The target is the HTH-type transcriptional regulator MT1864/Rv1816-like C-terminal domain-containing protein.

Target sequence: MRQEGFTRLAHRLAEVRPSADPVRDLTALVSAYLGNALEHPDLYRVMFDANFEPEDAKAADDTLEYLVQAAERGRRDGRYREDVVALELATQSWAIAHGVVSLVANGPLPRGTLDHGAALLTALFVSVGDQPRRCHRSVRRGWRLPA

Starting minibinder: LIDFLFSDGFDGNLGDLSDADMDALEDVQDEMLAAYNADPSSEEARDNLFHVYDVLVRAYEAAGEDRKYIRNLQDQLRREYRR

In silico complex, binder last:
């Protein structure tokens, strides 16, 4: 169950086509994460239950690697500061996604709350060196949720 | 706008570009990059990608945005041609 959840998520992330814009791409990966969680809410809940096994850690690492690669592209291309640690930025982006979808899928907040994810990503990326106006465009273009 | 930006008559002064104009330029960047990645030996694909980077540098300057990002991309492309 938990490994099936991460495998499905990894397939969903692999379907995100890269663009020339690494900030847009990282945003699109977060959106794919949210879409997968909304489509499979019971499977999503099981993915984060207690008793995390070693094989579950590898599946989680594989899905996180998509975000790490986009974050590293952003650092390398000069969107983020050179001292940015791609794993930290990817983990922070994942934490935003997890927090927002958990409040909606399992909690009291309406679906419109998901759009706070875009604002939080914008704030995060600007804090690590992206220019505000360019970042807003990149996040807007990458943020894709099902209607 | 995209046809004009690739014309010989364009002098590099972009004026007041909207976010929609920037979106259109970045769509051209995506297209040119995809064509280059599909055939890196194509002189046409390479030249188109260099041209869109030159336009993007000017567009970011006109918008008051940092050009470092696009210059890094230009430098990466130059290094790939040194083989």
């Amino acid at each position: 169950m938990r490994q099936e959840g991460f495998t499905r998520l990894a397939h969903r992330l692999a379907e995100v086509r890269p663009s020339a814009d690494p900030v847009r791409d990282l945003t699109a990966l977060v959106s794919a994460y949210l879409g997968n969680a909304l489509e499979h809410p019971d499977l999503y809940r099981v993915m984060f239950d207690a008793n995390f096994e070693p094989e579950d850690a590898k599946a989680a690492d594989d899905t996180l690697e998509y975000l790490v690669q986009a974050a590293e592209r952003g650092r390398r291309d000069g969107r983020y500061r050179e001292d940015v640690v791609a794993l930290e930025l990817a983990t922070q982006s994942w934490a935003i996604a997890h927090g927002v979808v958990s409040l909606v899928a399992n909690g009291p907040l309406p679906r419109g709350t998901l759009d706070h994810g875009a604002a939080l990503l914008t704030a995060l990326f600007v804090s690590v060196g992206d220019q505000p106006r360019r970042c807003h465009r990149s996040v807007r273009r990458g943020w894709r949720l099902p209607a | 706008l995209i046809d004009f930006l690739f014309s010989d008559g364009f002098d590099g002064n972009l004026g007041d570009l909207s976010d929609a104009d920037m979106d259109a330029l970045e769509d051209v960047q995506d297209e040119m990059l995809a064509a280059y990645n599909a055939d890196p030996s194509s002189e046409e694909a390479r030249d188109n990608l260099f041209h869109v980077y030159d336009v993007l540098v000017r567009a970011y300057e006109a918008a008051g945005e940092d050009r470092k990002y696009i210059r890094n991309l230009q430098d990466q492309l130059r290094r790939e041609y040194r083989r």

All structures and binding effects described here are computed predictions, not measurements.

Q: The starting design is the first reference. Its Asp23 forms a salt bridge with target Arg140 and meets Arg141 through packing and a backbone hydrogen bond, while its Leu73 rests against target Asp77. Does D23E/L73R favour binding or disfavour it?

A: It is predicted to disfavour it, so the reference stays. No reliable bound arrangement emerges, leaving the new contacts unknown. Glutamate keeps the negative charge and arginine could in principle pair with target Asp77, but complementary charges also need suitable geometry. Neither replacement can be blamed individually.

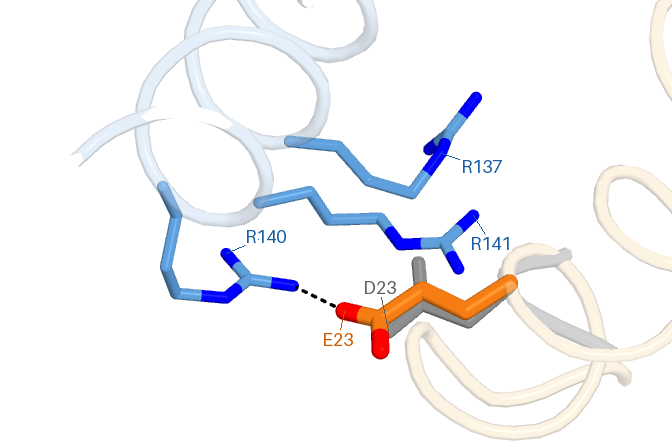
Binder replacement D23E near target Arg137, Arg140 and Arg141, with the old side chain gray, the new one orange and target residues blue. Here and below, any dashes link polar atoms that lie close in one sampled model; the text follows the consensus of the predictions, so the two can differ.

Q: Binder Glu26 pairs with target Arg137 and Arg141 but lies near the like-charged Asp21. Binder Tyr69 hydrogen-bonds to the target's Ala20 backbone and touches Pro22, Asp77 and Arg79. Binder Asn72 lies against target Asp77 and bonds to its backbone. Does E26D/Y69L/N72P compromise binding relative to the reference?

A: Yes, it compromises predicted binding. Binder Asp26 keeps the same partners, Leu69 contacts target Arg79 and Arg134, and Pro72 has no lasting partner. Binder Met22 and Asp23 gain interactions with target Arg137, while binder Asp23 and Asp66 lose backbone hydrogen bonds. The missing bonds, or proline's tendency to disrupt a helix, may be responsible.

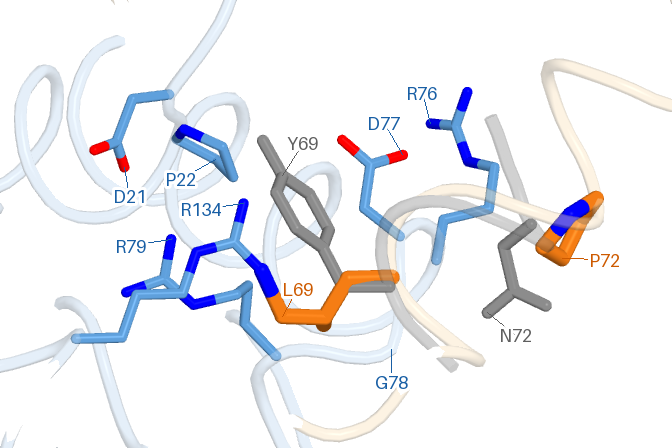
Binder Y69L and N72P with target Pro22, Asp77, Arg79 and Arg134.

Q: Binder Glu65, in a loop, touches target Gln131 and forms a salt bridge with Arg137, while binder Leu73 leans on target Asp77. With E65G/L73I, does the binder become less sticky toward the target?

A: Yes, it is predicted to be less sticky. Its placement is too uncertain to assign contacts. Glycine cannot keep the salt bridge and branched isoleucine may fit helix 4 less well, so either could contribute.

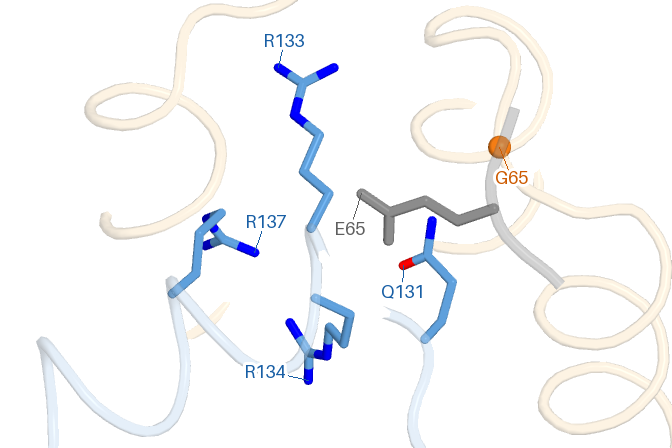
Binder E65G with target Gln131, Arg133, Arg134 and Arg137.

Q: Binder Leu33, in helix 2, sits against target Ala20, and binder Leu73 against target Asp77. Does L33M/L73E favour binding or disfavour it?

A: It strongly disfavours predicted binding, and no dependable complex is obtained. Placing glutamate beside target Asp77 could cause repulsion, although flexible methionine might also cover target Ala20 less well.

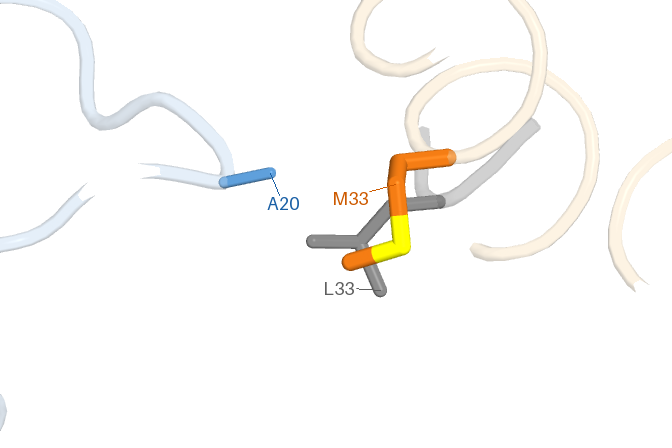
Binder L33M beside target Ala20.

Q: Binder Asp66 makes backbone hydrogen bonds with target Gln131 and Arg134, and binder Tyr69 lies among target Ala20, Pro22, Asp77 and Arg79. Does D66N/Y69K compromise binding relative to the reference?

A: Yes, computed binding suffers, and the new side chains cannot be placed with confidence. Both replacements make the binder more positive near target arginines, a plausible penalty, and lysine also gives up the ring's broad packing surface.

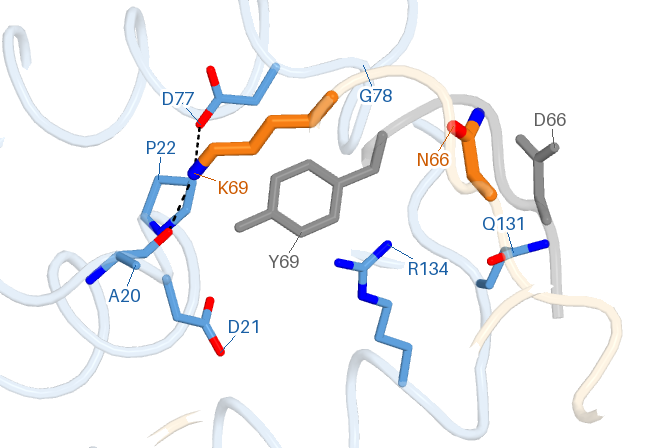
Binder Y69K and D66N with target Ala20, Pro22, Asp77, Gln131 and Arg134.

Q: E65G alone removes the binder side chain that reaches target Gln131 and Arg137. Does this variant become less sticky?

A: Yes, it is modelled as less sticky, so the starting design remains the reference. Binder Gly65 makes no persistent contact, and a new salt bridge from binder Asp23 to target Arg137 apparently fails to compensate. Here the cost belongs to one replacement, probably through lost charge pairing or a looser loop.

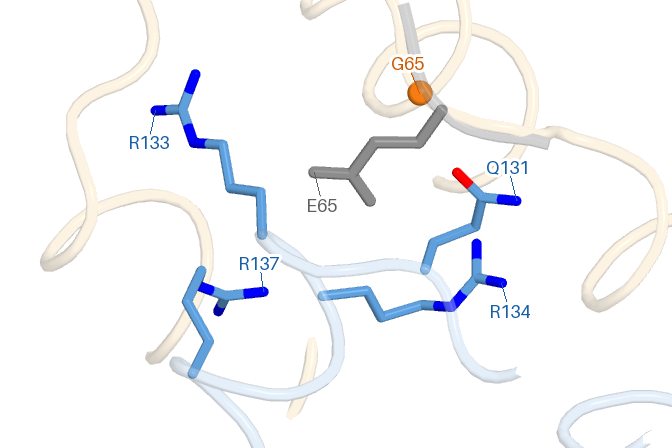
The binder's E65G site near target Gln131, Arg133, Arg134 and Arg137.

Q: Binder Met22, in helix 2, lies against target Arg137, while binder Gln76, in helix 4, only grazes target Arg76 and Asp77. Does M22F/Q76R favour binding or disfavour it?

A: It favours predicted binding and becomes the reference. Binder Phe22 keeps the contact with target Arg137, although binder Glu26 loses its bridge to that residue. Binder Arg76 pairs with target Asp77 despite the nearby positive charge of target Arg76. An aromatic ring suits an arginine neighbour and the new salt bridge could help, but their contributions cannot be separated.

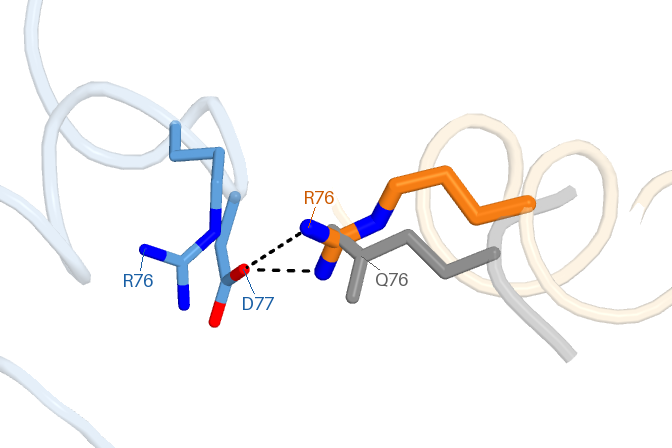
Binder Q76R beside target Arg76 and Asp77.

Q: In this reference, binder Glu65 touches target Gln131 and forms salt bridges with Arg133 and Arg137. Does E65Y compromise binding?

A: Yes, it is expected to weaken binding. Binder Tyr65 lies against target Arg133 and hydrogen-bonds to it, while binder Asp23 and Glu26 pick up bridges to target Arg137. Since both tiny glycine and bulky tyrosine do worse than glutamate, negative charge is probably what this position needs.

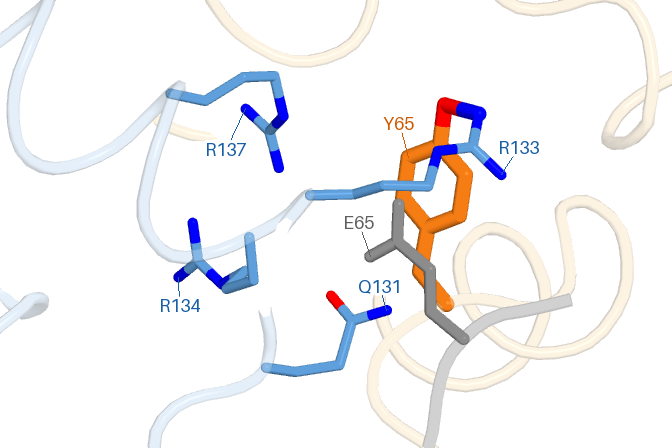
Binder E65Y with target Gln131, Arg133, Arg134 and Arg137.

Q: Binder Phe22 rests on target Arg137. Binder Asp23 bridges target Arg140 and Arg141, also meeting the latter through packing and a backbone hydrogen bond. With F22Y/D23M, does the binder become less sticky?

A: Yes, less sticky by prediction. The binder shifts, with its Tyr22 against target Arg137 and its Met23 against target Arg137 and Arg141. Binder Asp19 gains salt bridges, but binder Glu26 loses its bridge to target Arg141 and binder Gln29 leaves target Ala20. Removing an acid from this arginine cluster is a likely cause, though the added hydroxyl is not tested separately.

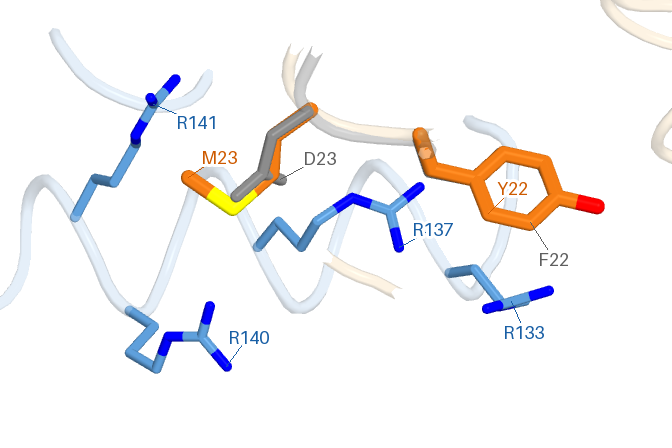
Binder D23M and F22Y with target Arg133, Arg137, Arg140 and Arg141, the old binder laid onto the new pose.

Q: Binder Leu25, in helix 2, has no sustained contact with the target. Does L25I favour binding or disfavour it?

A: It is computed to favour it, and this variant becomes the reference. Binder Ile25 has no regular target partner either, so direct contacts do not explain the gain. An adjustment of packing within the binder is one possibility.

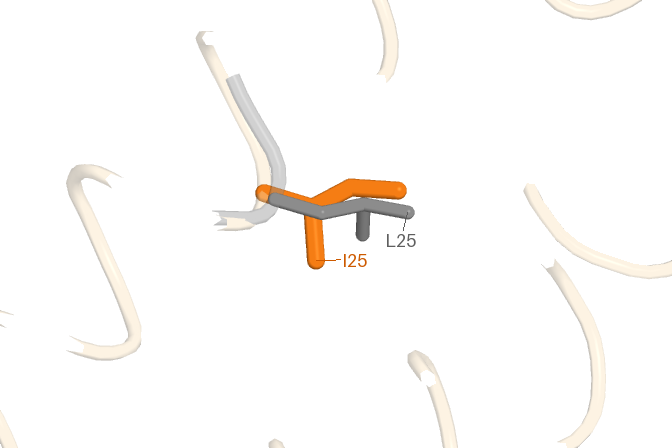
Binder L25I, with no target residue close enough to draw.

Q: Binder Glu65 now touches target Arg133 and pairs with Arg137, while binder Tyr69 nestles against target Asp77, Arg79 and Arg134. Does E65S/Y69F compromise binding relative to the reference?

A: Yes, it compromises predicted binding severely. Binder Ser65 just brushes target Arg134, and binder Phe69 keeps target Arg79 and Arg134 but loses Asp77, as does binder Leu73. Binder Ala63 and Asp66 lose backbone hydrogen bonds, although polar contacts form elsewhere. The result fits a need for the loop's acid, and the tyrosine hydroxyl may matter too.

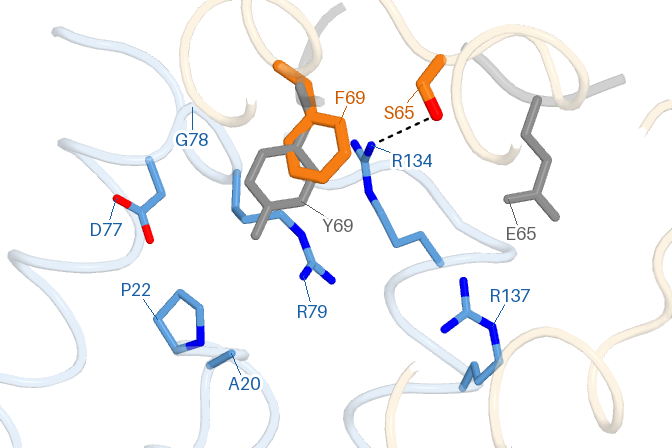
Binder Y69F and E65S with target Asp77, Arg79, Arg134 and Arg137.

Q: Binder Gln74, in helix 4, has no consistent partner on the target. With Q74M, does the binder become less sticky?

A: No, it is predicted to be about equally sticky, and the reference is kept. Binder Met74 also stays out of the interface, which probably explains the tolerance. Binder Glu65 stops touching target Arg133 at no evident cost.

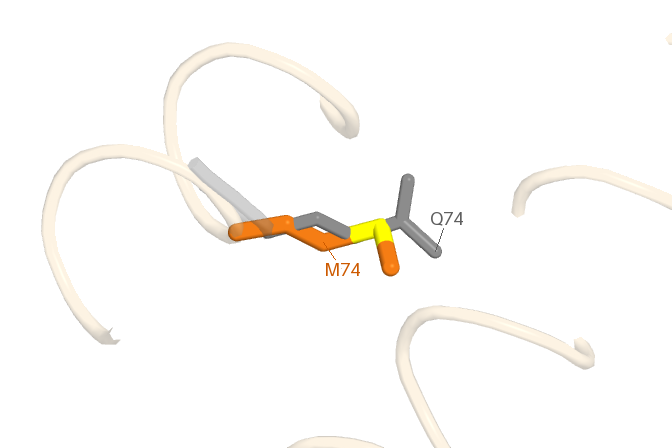
Binder Q74M, with no target residue within drawing range.

Q: Binder Leu5 lies in helix 1 and makes no lasting target contact. Does L5F favour binding or disfavour it?

A: Neither, it seems from the prediction, so leucine stays. Binder Phe5 finds no stable partner on the target. Binder Asp23 loses its backbone hydrogen bond with target Arg141, and binder Glu65 its packing against target Arg133, suggesting that these particular contacts are dispensable.

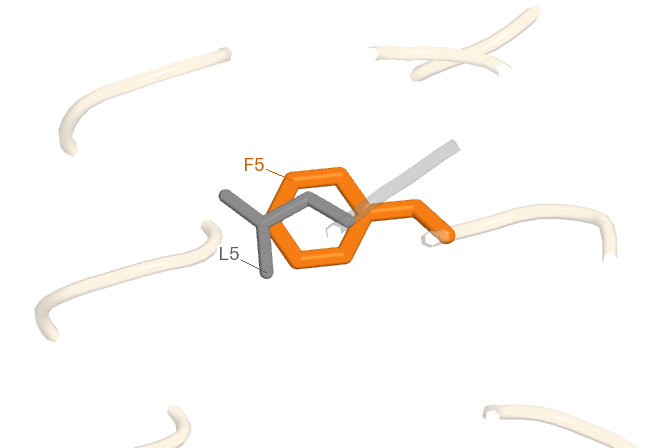
Binder L5F, with no target residue near enough to show.

Q: Binder Asp30 touches target Ser19, hydrogen-bonds to the Ala20 backbone and forms a salt bridge with Arg24. Binder Ala63, in helix 3, makes a backbone hydrogen bond with target Arg133. Does D30N/A63R compromise binding relative to the reference?

A: Yes, modelled binding is much worse. Binder Asn30 keeps its contacts with target Ser19 and Ala20 but loses the salt bridge. Binder Arg63 keeps the backbone bond while bringing positive charge near target Arg133 and Arg137. With the hydrogen bonds preserved, the likely cause is electrostatic: lost attraction, added repulsion or both.

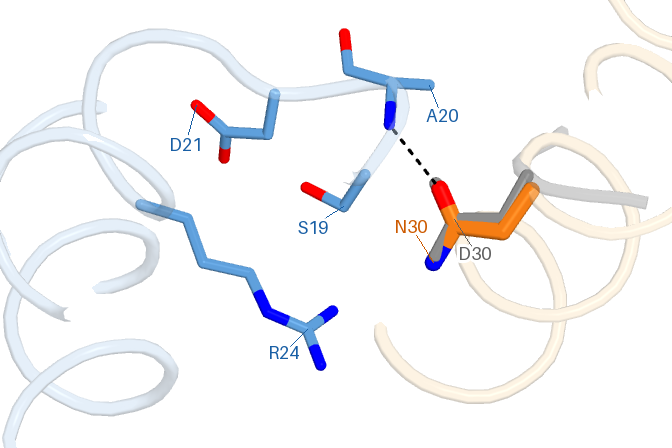
Binder D30N with target Ser19, Ala20, Asp21 and Arg24.

Q: Binder Leu1, at the chain's start, and Arg67 and Gln74, in helix 4, all lack persistent target contacts. With L1D/R67L/Q74M, does the binder become less sticky?

A: No, it is predicted to become stickier, and it takes over as the reference. None of the new side chains engages the target steadily. However, binder Glu65 gains a salt bridge with target Arg134, and binder Asn72 bonds to the backbone of target Arg76 and Asp77, while binder Asp23 loses its backbone bond with target Arg141. Q74M alone makes little difference, pointing to the other replacements or the combination. Both L1D and R67L make the binder more negative, which may suit this positive surface.

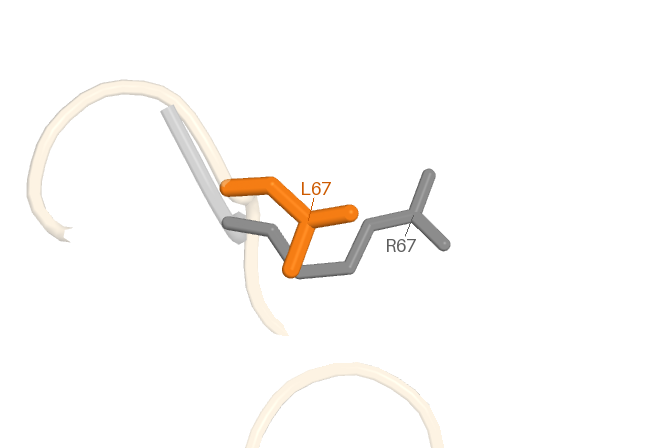
Binder R67L, with no target residue close enough to appear.

Q: Binder Leu33 covers target Ala20, and binder Tyr69 lies against target Asp77, Arg79 and Arg134. Does L33T/Y69L favour binding or disfavour it?

A: It disfavours computed binding by a wide margin, so the reference stands. Binder Thr33 hardly reaches target Ala20. Binder Leu69 keeps tyrosine's neighbours, but binder Asn72 loses its bond to the target's Arg76 backbone. The smaller side chains probably fill the interface less well, and threonine is also a poorer helix former than leucine.

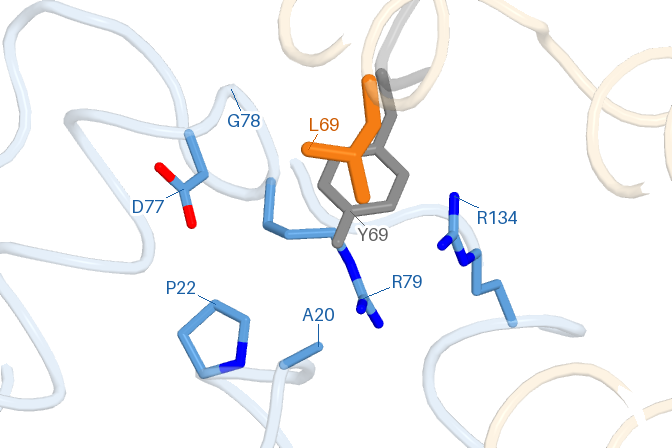
Binder Y69L with target Asp77, Arg79 and Arg134.

The best design carries L1D/M22F/L25I/R67L/Q74M/Q76R. It is predicted to bind far better than the starting design, with a confidently modelled interface.

Final sequence: DIDFLFSDGFDGNLGDLSDADFDAIEDVQDEMLAAYNADPSSEEARDNLFHVYDVLVRAYEAAGEDLKYIRNLMDRLRREYRR

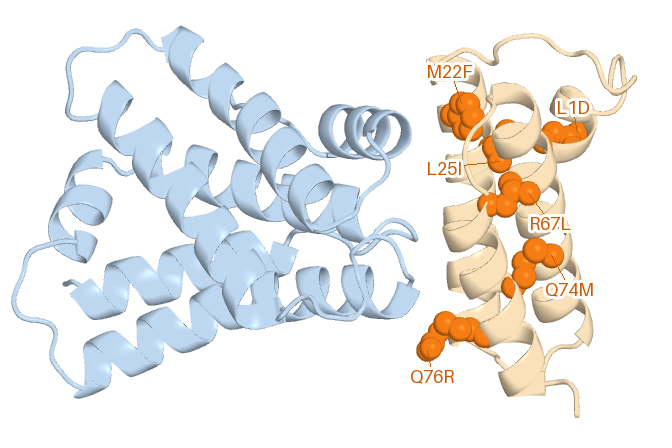
The whole final complex, with the target pale blue, the binder pale orange and side chains that differ from the start as orange spheres.

The predictions favour a binder that presents acids to this target's arginines. Along binder helix 2, Asp19, Asp23, Glu26 and Asp27 engage the target's Arg140 and Arg141 patch, and binder Asp30 pairs with target Arg24. Binder Glu65 reaches target Arg134 and Arg137 from a loop, and single replacements there give the clearest evidence for keeping an acid.

Around these charges, the favoured design packs large side chains against the target: binder Phe22 on target Arg137, Leu33 on target Ala20, Tyr60 on target Arg134, Leu73 on target Asp77, and Tyr69 among target Asp77, Arg79 and Arg134. Binder Asp66 and Asn72 add hydrogen bonds involving backbone atoms. Binder Arg76 is retained, though its salt bridge is absent from the final complex. Every variant altering binder Leu33, Tyr69 or Leu73 fares worse, but each also carries another replacement.

The predictions argue against removing interface acids, adding positive charge beside the target's Arg133 and Arg137, shrinking the packing residues or putting proline in helix 4. They also reward some changes outside the interface, namely isoleucine at binder position 25 and, possibly, a more negative overall charge.